# Designing a minibinder for a DUF4314 protein

The binder covers a patch of strands and loops on a DUF4314 domain-containing protein from Bacillota. Acidic side chains dot this surface, with polar and nonpolar residues between them, and the 64-residue minibinder meets it mainly through its first and second helices. Every structure and binding outcome here comes from computation, with nothing measured.

Target sequence: MTQERIEAMRRRYPPGTEVMLNSMEGESHMPPGLKGKVDMVDDAGQIHVNWENGSSLALVPGVDSFHITDLPRAERPKQQPSR

Starting binder: MRRHIISLLRYIRYFRETGTFSPDVIRGIYRLLGEMGVSEEAVRTMSDEELYRFLERIYRELMA

Co-folded model of the target and the binder:
Amino acid sequence: MTQERIEAMRRRYPPGTEVMLNSMEGESHMPPGLKGKVDMVDDAGQIHVNWENGSSLALVPGVDSFHITDLPRAERPKQQPSR
Amino acid sequence: MRRHIISLLRYIRYFRETGTFSPDVIRGIYRLLGEMGVSEEAVRTMSDEELYRFLERIYRELMA
């Protein structure tokens, strides 16, 4: 993975970005809909996430299916009650 | 387990290309090993090369 692609990934997934897992094949502890917050993108090109279930499993773009849930489009309001 | 193989291979490739692990990569490796049940204490004293050999061994065991 080139340095330019890693820098682009860091801009797309800065620390604190909220993501939701769509699917992660072969990982029974990582259900669809699991939420997490990006910790960092490392120099090897993996997106490290602190998942709500306590997992630290990293995301690999193009392998894992996920999406950003904290998008700055239309300044989505925060949900008032949190658990 | 197959998911961990992908991550391992990326760290192995990183070391083969650069000869070292950057601080961000070291942090990532520790997070990966924690998910696999390997404590940071077990590998904390390893040099970059020793850690690379450890990751390569795990990769080969998972591929077997």

Each mutant is made from, and compared with, the current lead, meaning the best design so far.

## 1. Arg3Ser and Ser7Asn

Do Arg3Ser and Ser7Asn together improve predicted binding? Yes, greatly, and this mutant becomes the current lead.

In the first helix, Ser3 trades arginine's salt bridge to target Asp64 for a hydrogen bond and loses the bond to the target's Ala58 backbone. Asn7 now bonds to that backbone while keeping serine's link to target Gln46. Its longer amide may bridge these sites well, but this mutant alone cannot divide the credit.

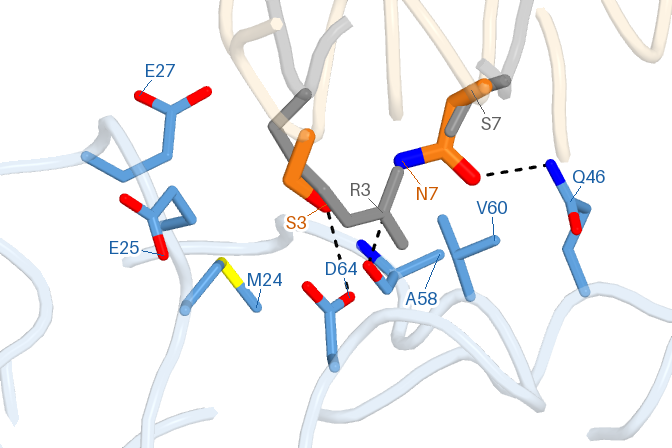
Arg3Ser and Ser7Asn, with old side chains gray, new ones orange, and target residues including Gln46, Ala58 and Asp64 blue. Dashes in these pictures mark polar contacts in a single prediction; only those that persist from model to model count as bonds in the text.

## 2. Val25Ser

Is Val25Ser worse at binding than the current lead? Yes, it is predicted to be far worse.

Val25, in the second helix, rests against target Asp43 and Ala44, whereas serine only grazes them. Valine's branched hydrocarbon probably fills space that a small polar group cannot.

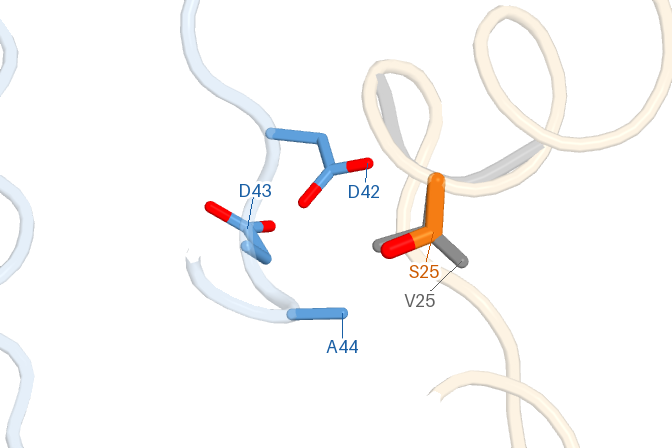
Val25Ser beside target Asp42, Asp43 and Ala44.

## 3. Asp24Ala and Glu35Leu

Does binding get better or worse with Asp24Ala and Glu35Leu? Much worse, according to the prediction.

In the second helix, Asp24 forms a salt bridge with target Arg10, and Glu35 hydrogen-bonds to target His29, Ser55 and the Ser56 backbone. Neither new side chain can make such bonds. The mutant cannot be placed reliably on the target, and neither mutation can be blamed alone.

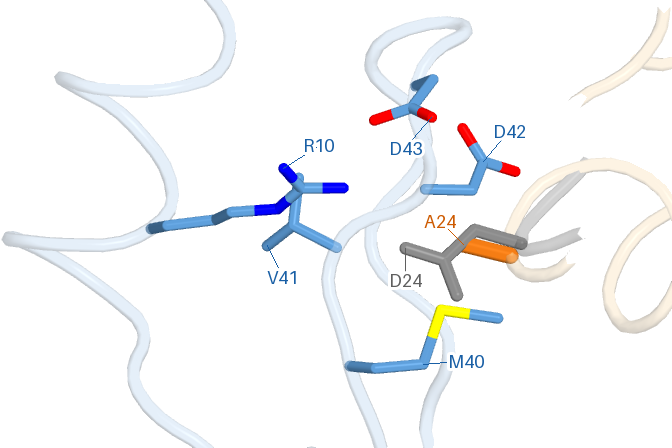
Asp24Ala near target Arg10, Asp42 and Asp43.

## 4. Arg31Thr

What happens if I introduce Arg31Thr? Predicted binding falls sharply.

From the second helix, Arg31 forms a salt bridge with target Asp39 and hydrogen-bonds to target His48, Asn50 and the Val49 backbone. Threonine keeps only a contact with target Ser56, apparently lacking the reach and charge to engage these strands.

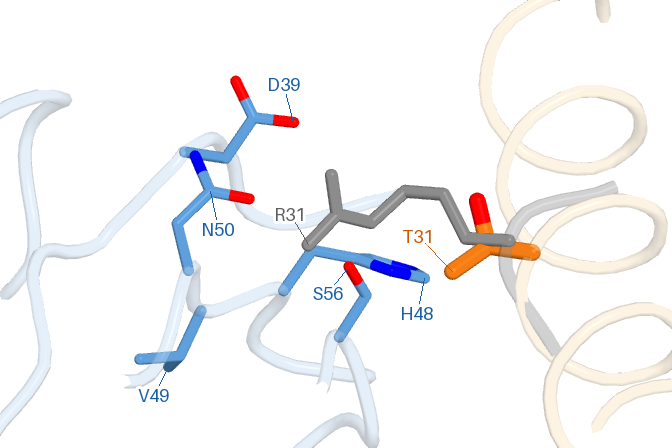
Arg31Thr with target Asp39, His48, Asn50 and Ser56.

## 5. Asp24Glu

Is Asp24Glu worth synthesizing for tighter binding? No, it is expected to bind worse.

Glutamate keeps the negative charge but loses the salt bridge to target Arg10, while remaining close to the target's acidic Asp43. It may therefore suffer repulsion without the compensating attraction, despite a new contact with target Met40.

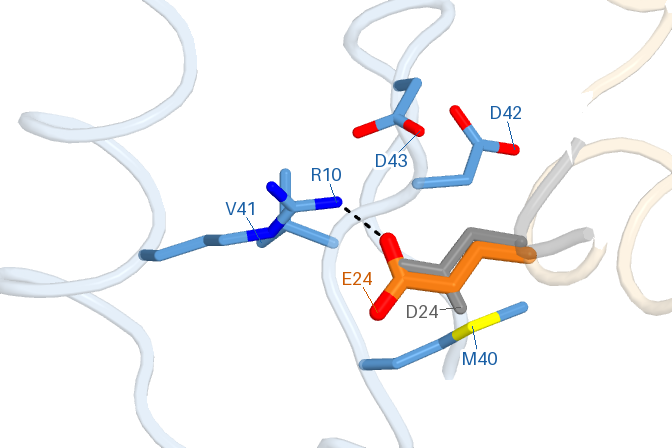
Asp24Glu among target Arg10, Met40, Asp42 and Asp43.

## 6. Asn7Tyr

Would Asn7Tyr bind any differently from the current lead? Yes, far more weakly in the prediction.

Tyrosine keeps the bond to the target's Ala58 backbone and adds contacts with target Leu57 and Val60, but loses the hydrogen bond to target Gln46. Binder Ser3 and His4 also lose their bonds to target Asp64 and Glu27, respectively, suggesting that the bulky ring displaces the start of the helix.

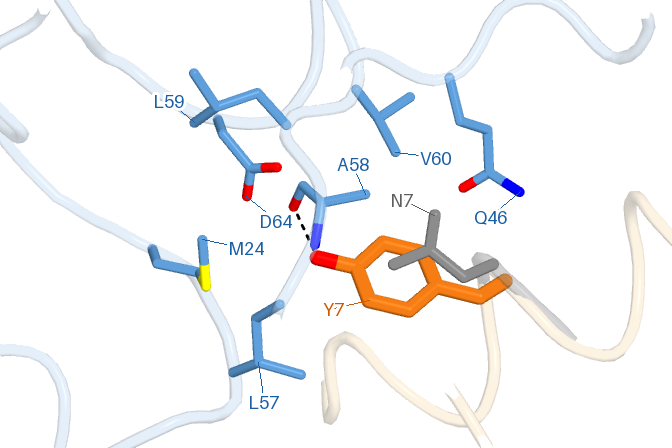
Asn7Tyr with target Gln46, Leu57, Ala58 and Val60.

## 7. Arg31Gly

Is Arg31Gly an improvement? No, it is a large setback for modelled binding.

Glycine has no side chain to replace arginine's salt bridge with target Asp39 or its hydrogen bonds around target His48, and it may also loosen the helix. No dependable bound arrangement emerges, so the new contacts are unknown.

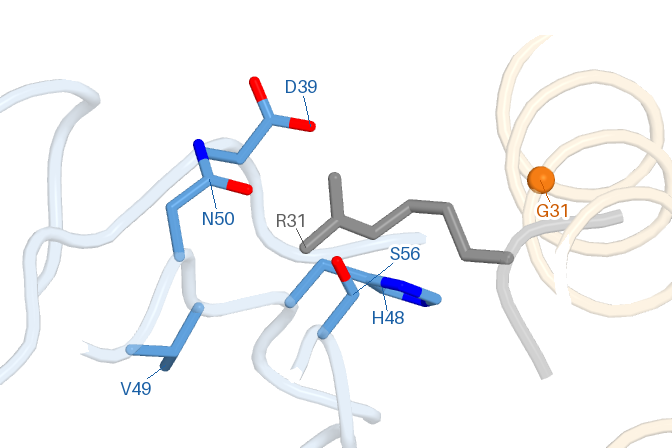
Arg31Gly near target Asp39, His48, Val49 and Asn50.

## 8. Tyr14Asn

Does Tyr14Asn bind worse than the current lead? Yes, its computed binding is weaker.

Tyr14, in the first helix, lies against target Asp43 and Ala44. Asparagine reaches only Ala44, so the broad aromatic ring seems to cover this loop better.

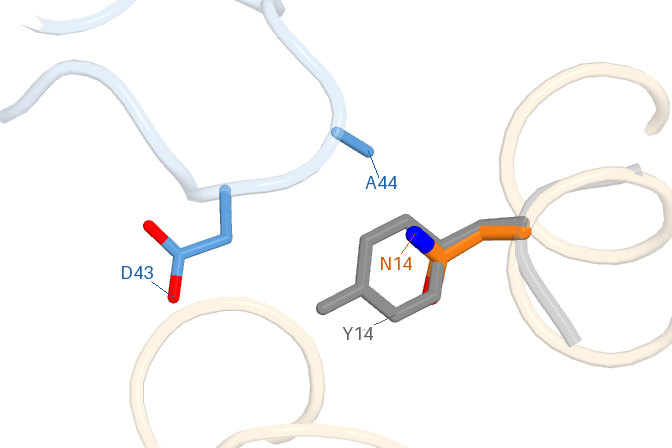
Tyr14Asn beside target Asp43 and Ala44.

## 9. Asp24Tyr

Is binding better or worse with Asp24Tyr? Most likely neither: the prediction is about the same, and the current lead stays.

Tyrosine gives up the salt bridge to target Arg10 but lies against that residue and target Met40, Asp42 and Asp43. Wider packing and relief from charge repulsion may offset the lost attraction.

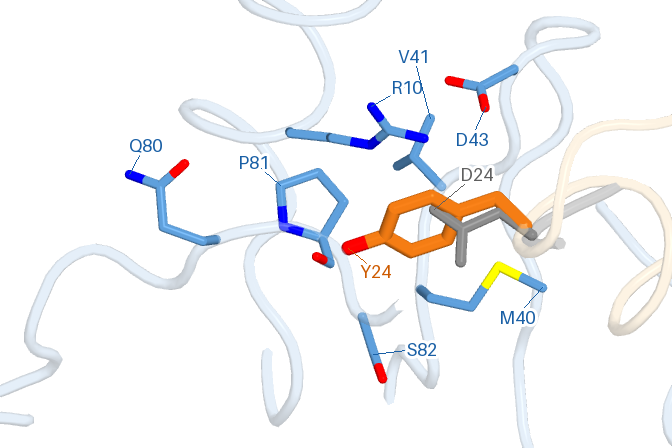
Asp24Tyr with target Arg10, Met40 and Asp43.

## 10. Val25Met

Suppose I introduce Val25Met: what happens to binding? It is predicted to decrease.

Methionine still touches target Asp43 and Ala44, but binder Tyr14 loses contact with both. Binder Tyr11 also exchanges packing against target Gln46 for a hydrogen bond. The longer side chain may crowd its neighbors away from the loop.

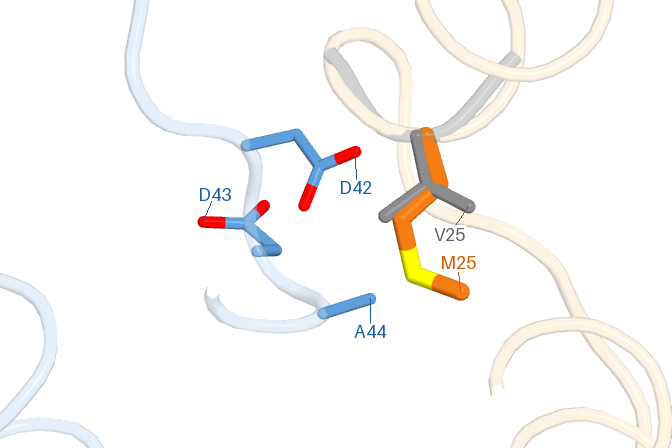
Val25Met next to target Asp42, Asp43 and Ala44.

## 11. Ser3Asn and Asp24Gly

Is a mutant with Ser3Asn and Asp24Gly worth making for tighter binding? No, it is expected to bind far worse.

Asn3 keeps serine's contacts and adds a bond to the target's Ala58 backbone. Gly24 loses the salt bridge to target Arg10 and merely brushes target Met40 and Asp42. Those losses and glycine's flexibility could explain the decline, but the mutations are not tested separately.

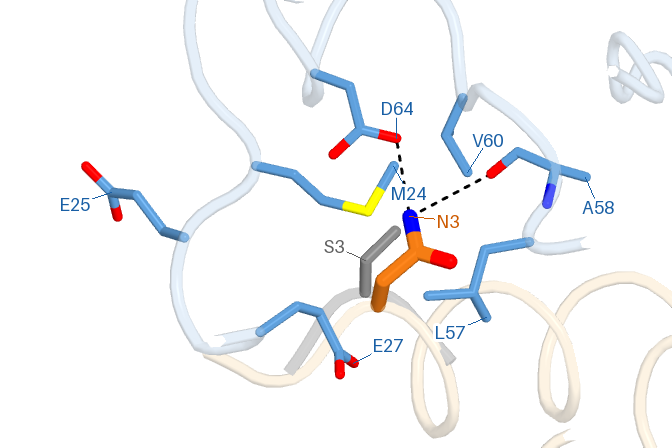
Ser3Asn among target Met24, Glu27, Ala58 and Asp64.

## 12. Val25Arg

Would Val25Arg change how tightly the binder holds the target? Yes, the modelled binding is much weaker.

A long, charged side chain replaces the compact valine that sits against target Asp43 and Ala44. Arginine may be too large here despite the nearby acids, though the mutant's placement is too uncertain to show this.

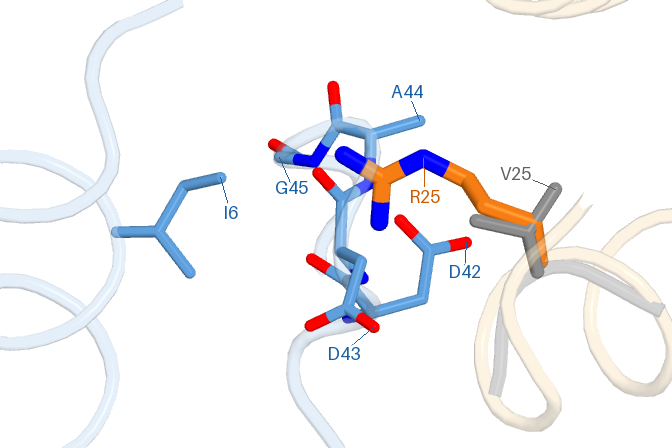
Val25Arg laid onto the earlier design's pose, near target Asp42, Asp43 and Ala44.

## 13. Asp24Ser

Does Asp24Ser improve binding? Yes, it is a predicted improvement and joins Ser3 and Asn7 in the current lead.

Serine loses the salt bridge to target Arg10, keeps the contact with target Asp42, and hydrogen-bonds to the side chain and backbone of target Asp43. The likely benefit is that a hydroxyl can partner the very acid that aspartate repels.

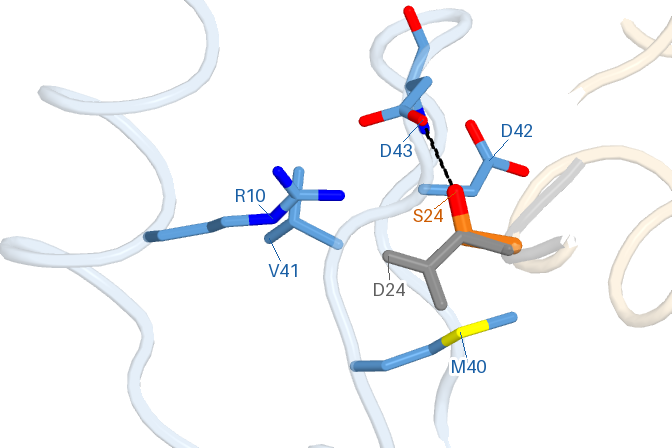
Asp24Ser with target Arg10, Asp42 and Asp43.

## 14. Arg10Thr

Is the binder's Arg10Thr mutant worse than the current lead? Yes, its predicted binding is worse.

In the first helix, arginine touches target Gln46 and Val60, while threonine reaches only Gln46. Binder Asn7 gains contact with Gln46, but binder Ser3 loses its bond to target Asp64. Arginine's length may help seat this helix.

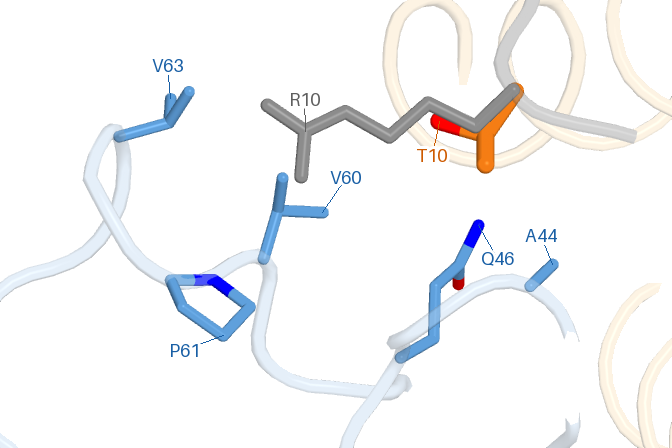
Binder Arg10Thr near target Gln46, Val60 and Val63.

## 15. Asn7Ser

Which way does binding move with Asn7Ser? It gets far worse, by the prediction.

Both side chains only skim target Gln46 and Val60 in these structures, and serine loses a faint contact with target Ala58, so local contacts explain little. Farther away, binder Arg2 loses its salt bridge to target Glu27. Still, this lone reversal suggests that Asn7 contributes to the first mutant's gain.

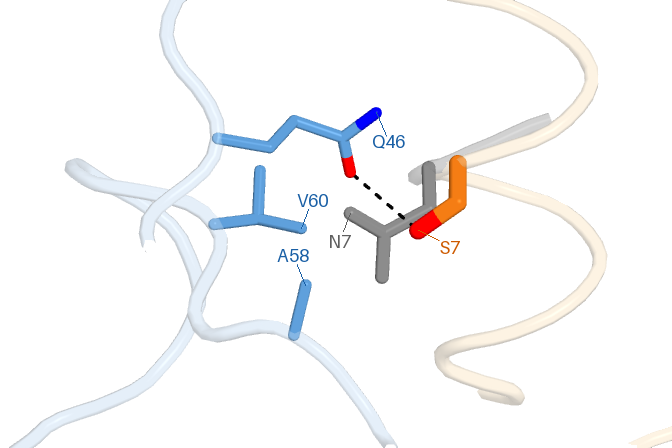
Asn7Ser beside target Gln46, Ala58 and Val60.

## 16. Val25Ser

What if I introduce Val25Ser now that the binder carries Ser24? Computed binding drops steeply.

As before, valine's packing against target Asp43 and Ala44 dwindles to a glancing touch. The neighboring Ser24 apparently cannot make up for the missing nonpolar bulk.

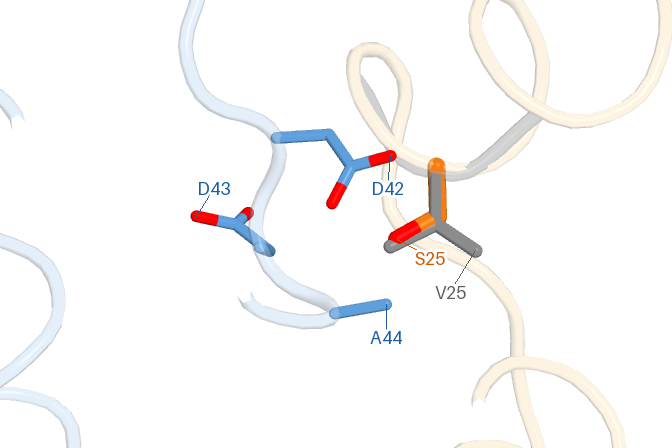
Val25Ser with target Asp42, Asp43 and Ala44.

## 17. Tyr11Arg and Tyr14Asn

For tighter binding, is it worth combining Tyr11Arg and Tyr14Asn? No, the pair is expected to bind much worse.

Binder Tyr11 hydrogen-bonds to target Asp42 and His48 and rests on target Ala44 and Gln46, while binder Tyr14 covers target Asp43 and Ala44. Without these rings, no trustworthy placement is found. Tyr14Asn is already unfavorable in an earlier lead, and the share due to Tyr11Arg is unknown.

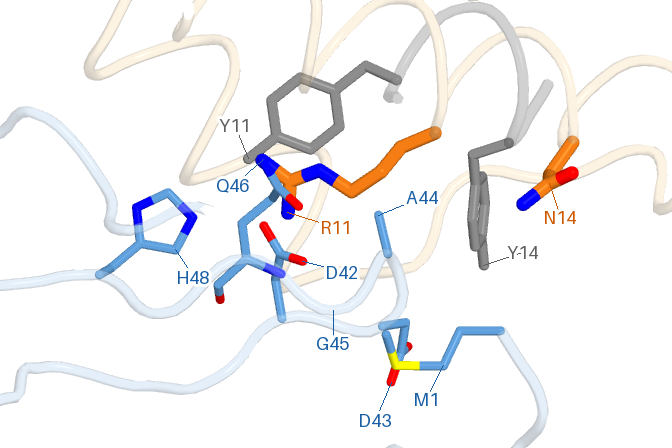
Tyr11Arg and Tyr14Asn laid onto the earlier design's pose, near target Asp42, Asp43, Ala44 and His48.

## 18. Ser3Arg

Would Ser3Arg bind any differently from the current lead? Yes, it is predicted to bind more strongly, and it becomes the current lead.

Arginine replaces serine's hydrogen bond to target Asp64 with a salt bridge, bonds to the target's Glu25 and Ala58 backbones, and adds contacts with target Ser28 and Leu57. Binder Asn7 also regains its bond to Ala58. Reach and positive charge appear to suit these acidic loops, even though binder Arg2 loses its salt bridge to target Glu27.

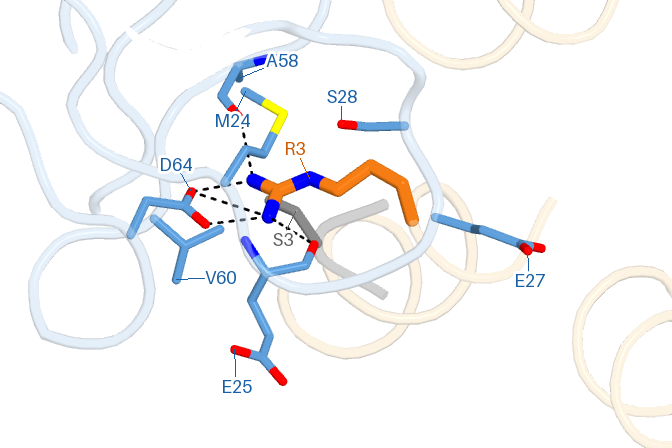
Ser3Arg among target Met24, Glu25, Ser28, Ala58 and Asp64.

## The resulting design

The best design overall is mutant 18, predicted to bind far better than the start and with a confidently modelled interface. With Arg3 restored, it differs from the starting binder only by Ser7Asn and Asp24Ser.

Final binder: MRRHIINLLRYIRYFRETGTFSPSVIRGIYRLLGEMGVSEEAVRTMSDEELYRFLERIYRELMA

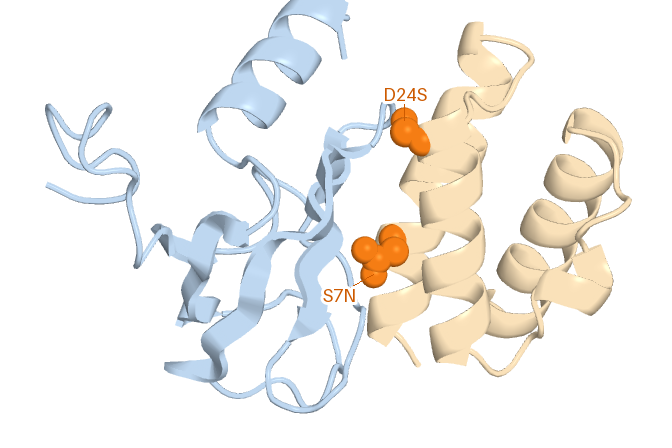
The whole final complex, with the target pale blue, the binder pale orange, and side chains that differ from the start as orange spheres.

## What does this target want from a binder?

On the binder's first helix, the predictions favor arginine at position 3, reaching target Asp64, and asparagine at position 7, between target Gln46 and Ala58. Both the smaller serine and the larger tyrosine fare much worse at position 7. Long Arg10 and aromatic Tyr14 outperform their shorter replacements. Binder Tyr11 combines packing with hydrogen bonds, though its contribution is never isolated.

On the second helix, they favor serine at position 24, where it can hydrogen-bond to target Asp43. Removing the negative charge is no guarantee of a gain, since tyrosine only matches aspartate. Position 25 does best with compact, nonpolar valine, and position 31 with arginine, which links target Asp39 to the neighboring strand.

The predictions argue against shortening binder Arg31, placing glutamate at position 24, or making position 25 smaller, longer or charged. Although the surface is acidic, positive charge seems to help only where the side chain also fits.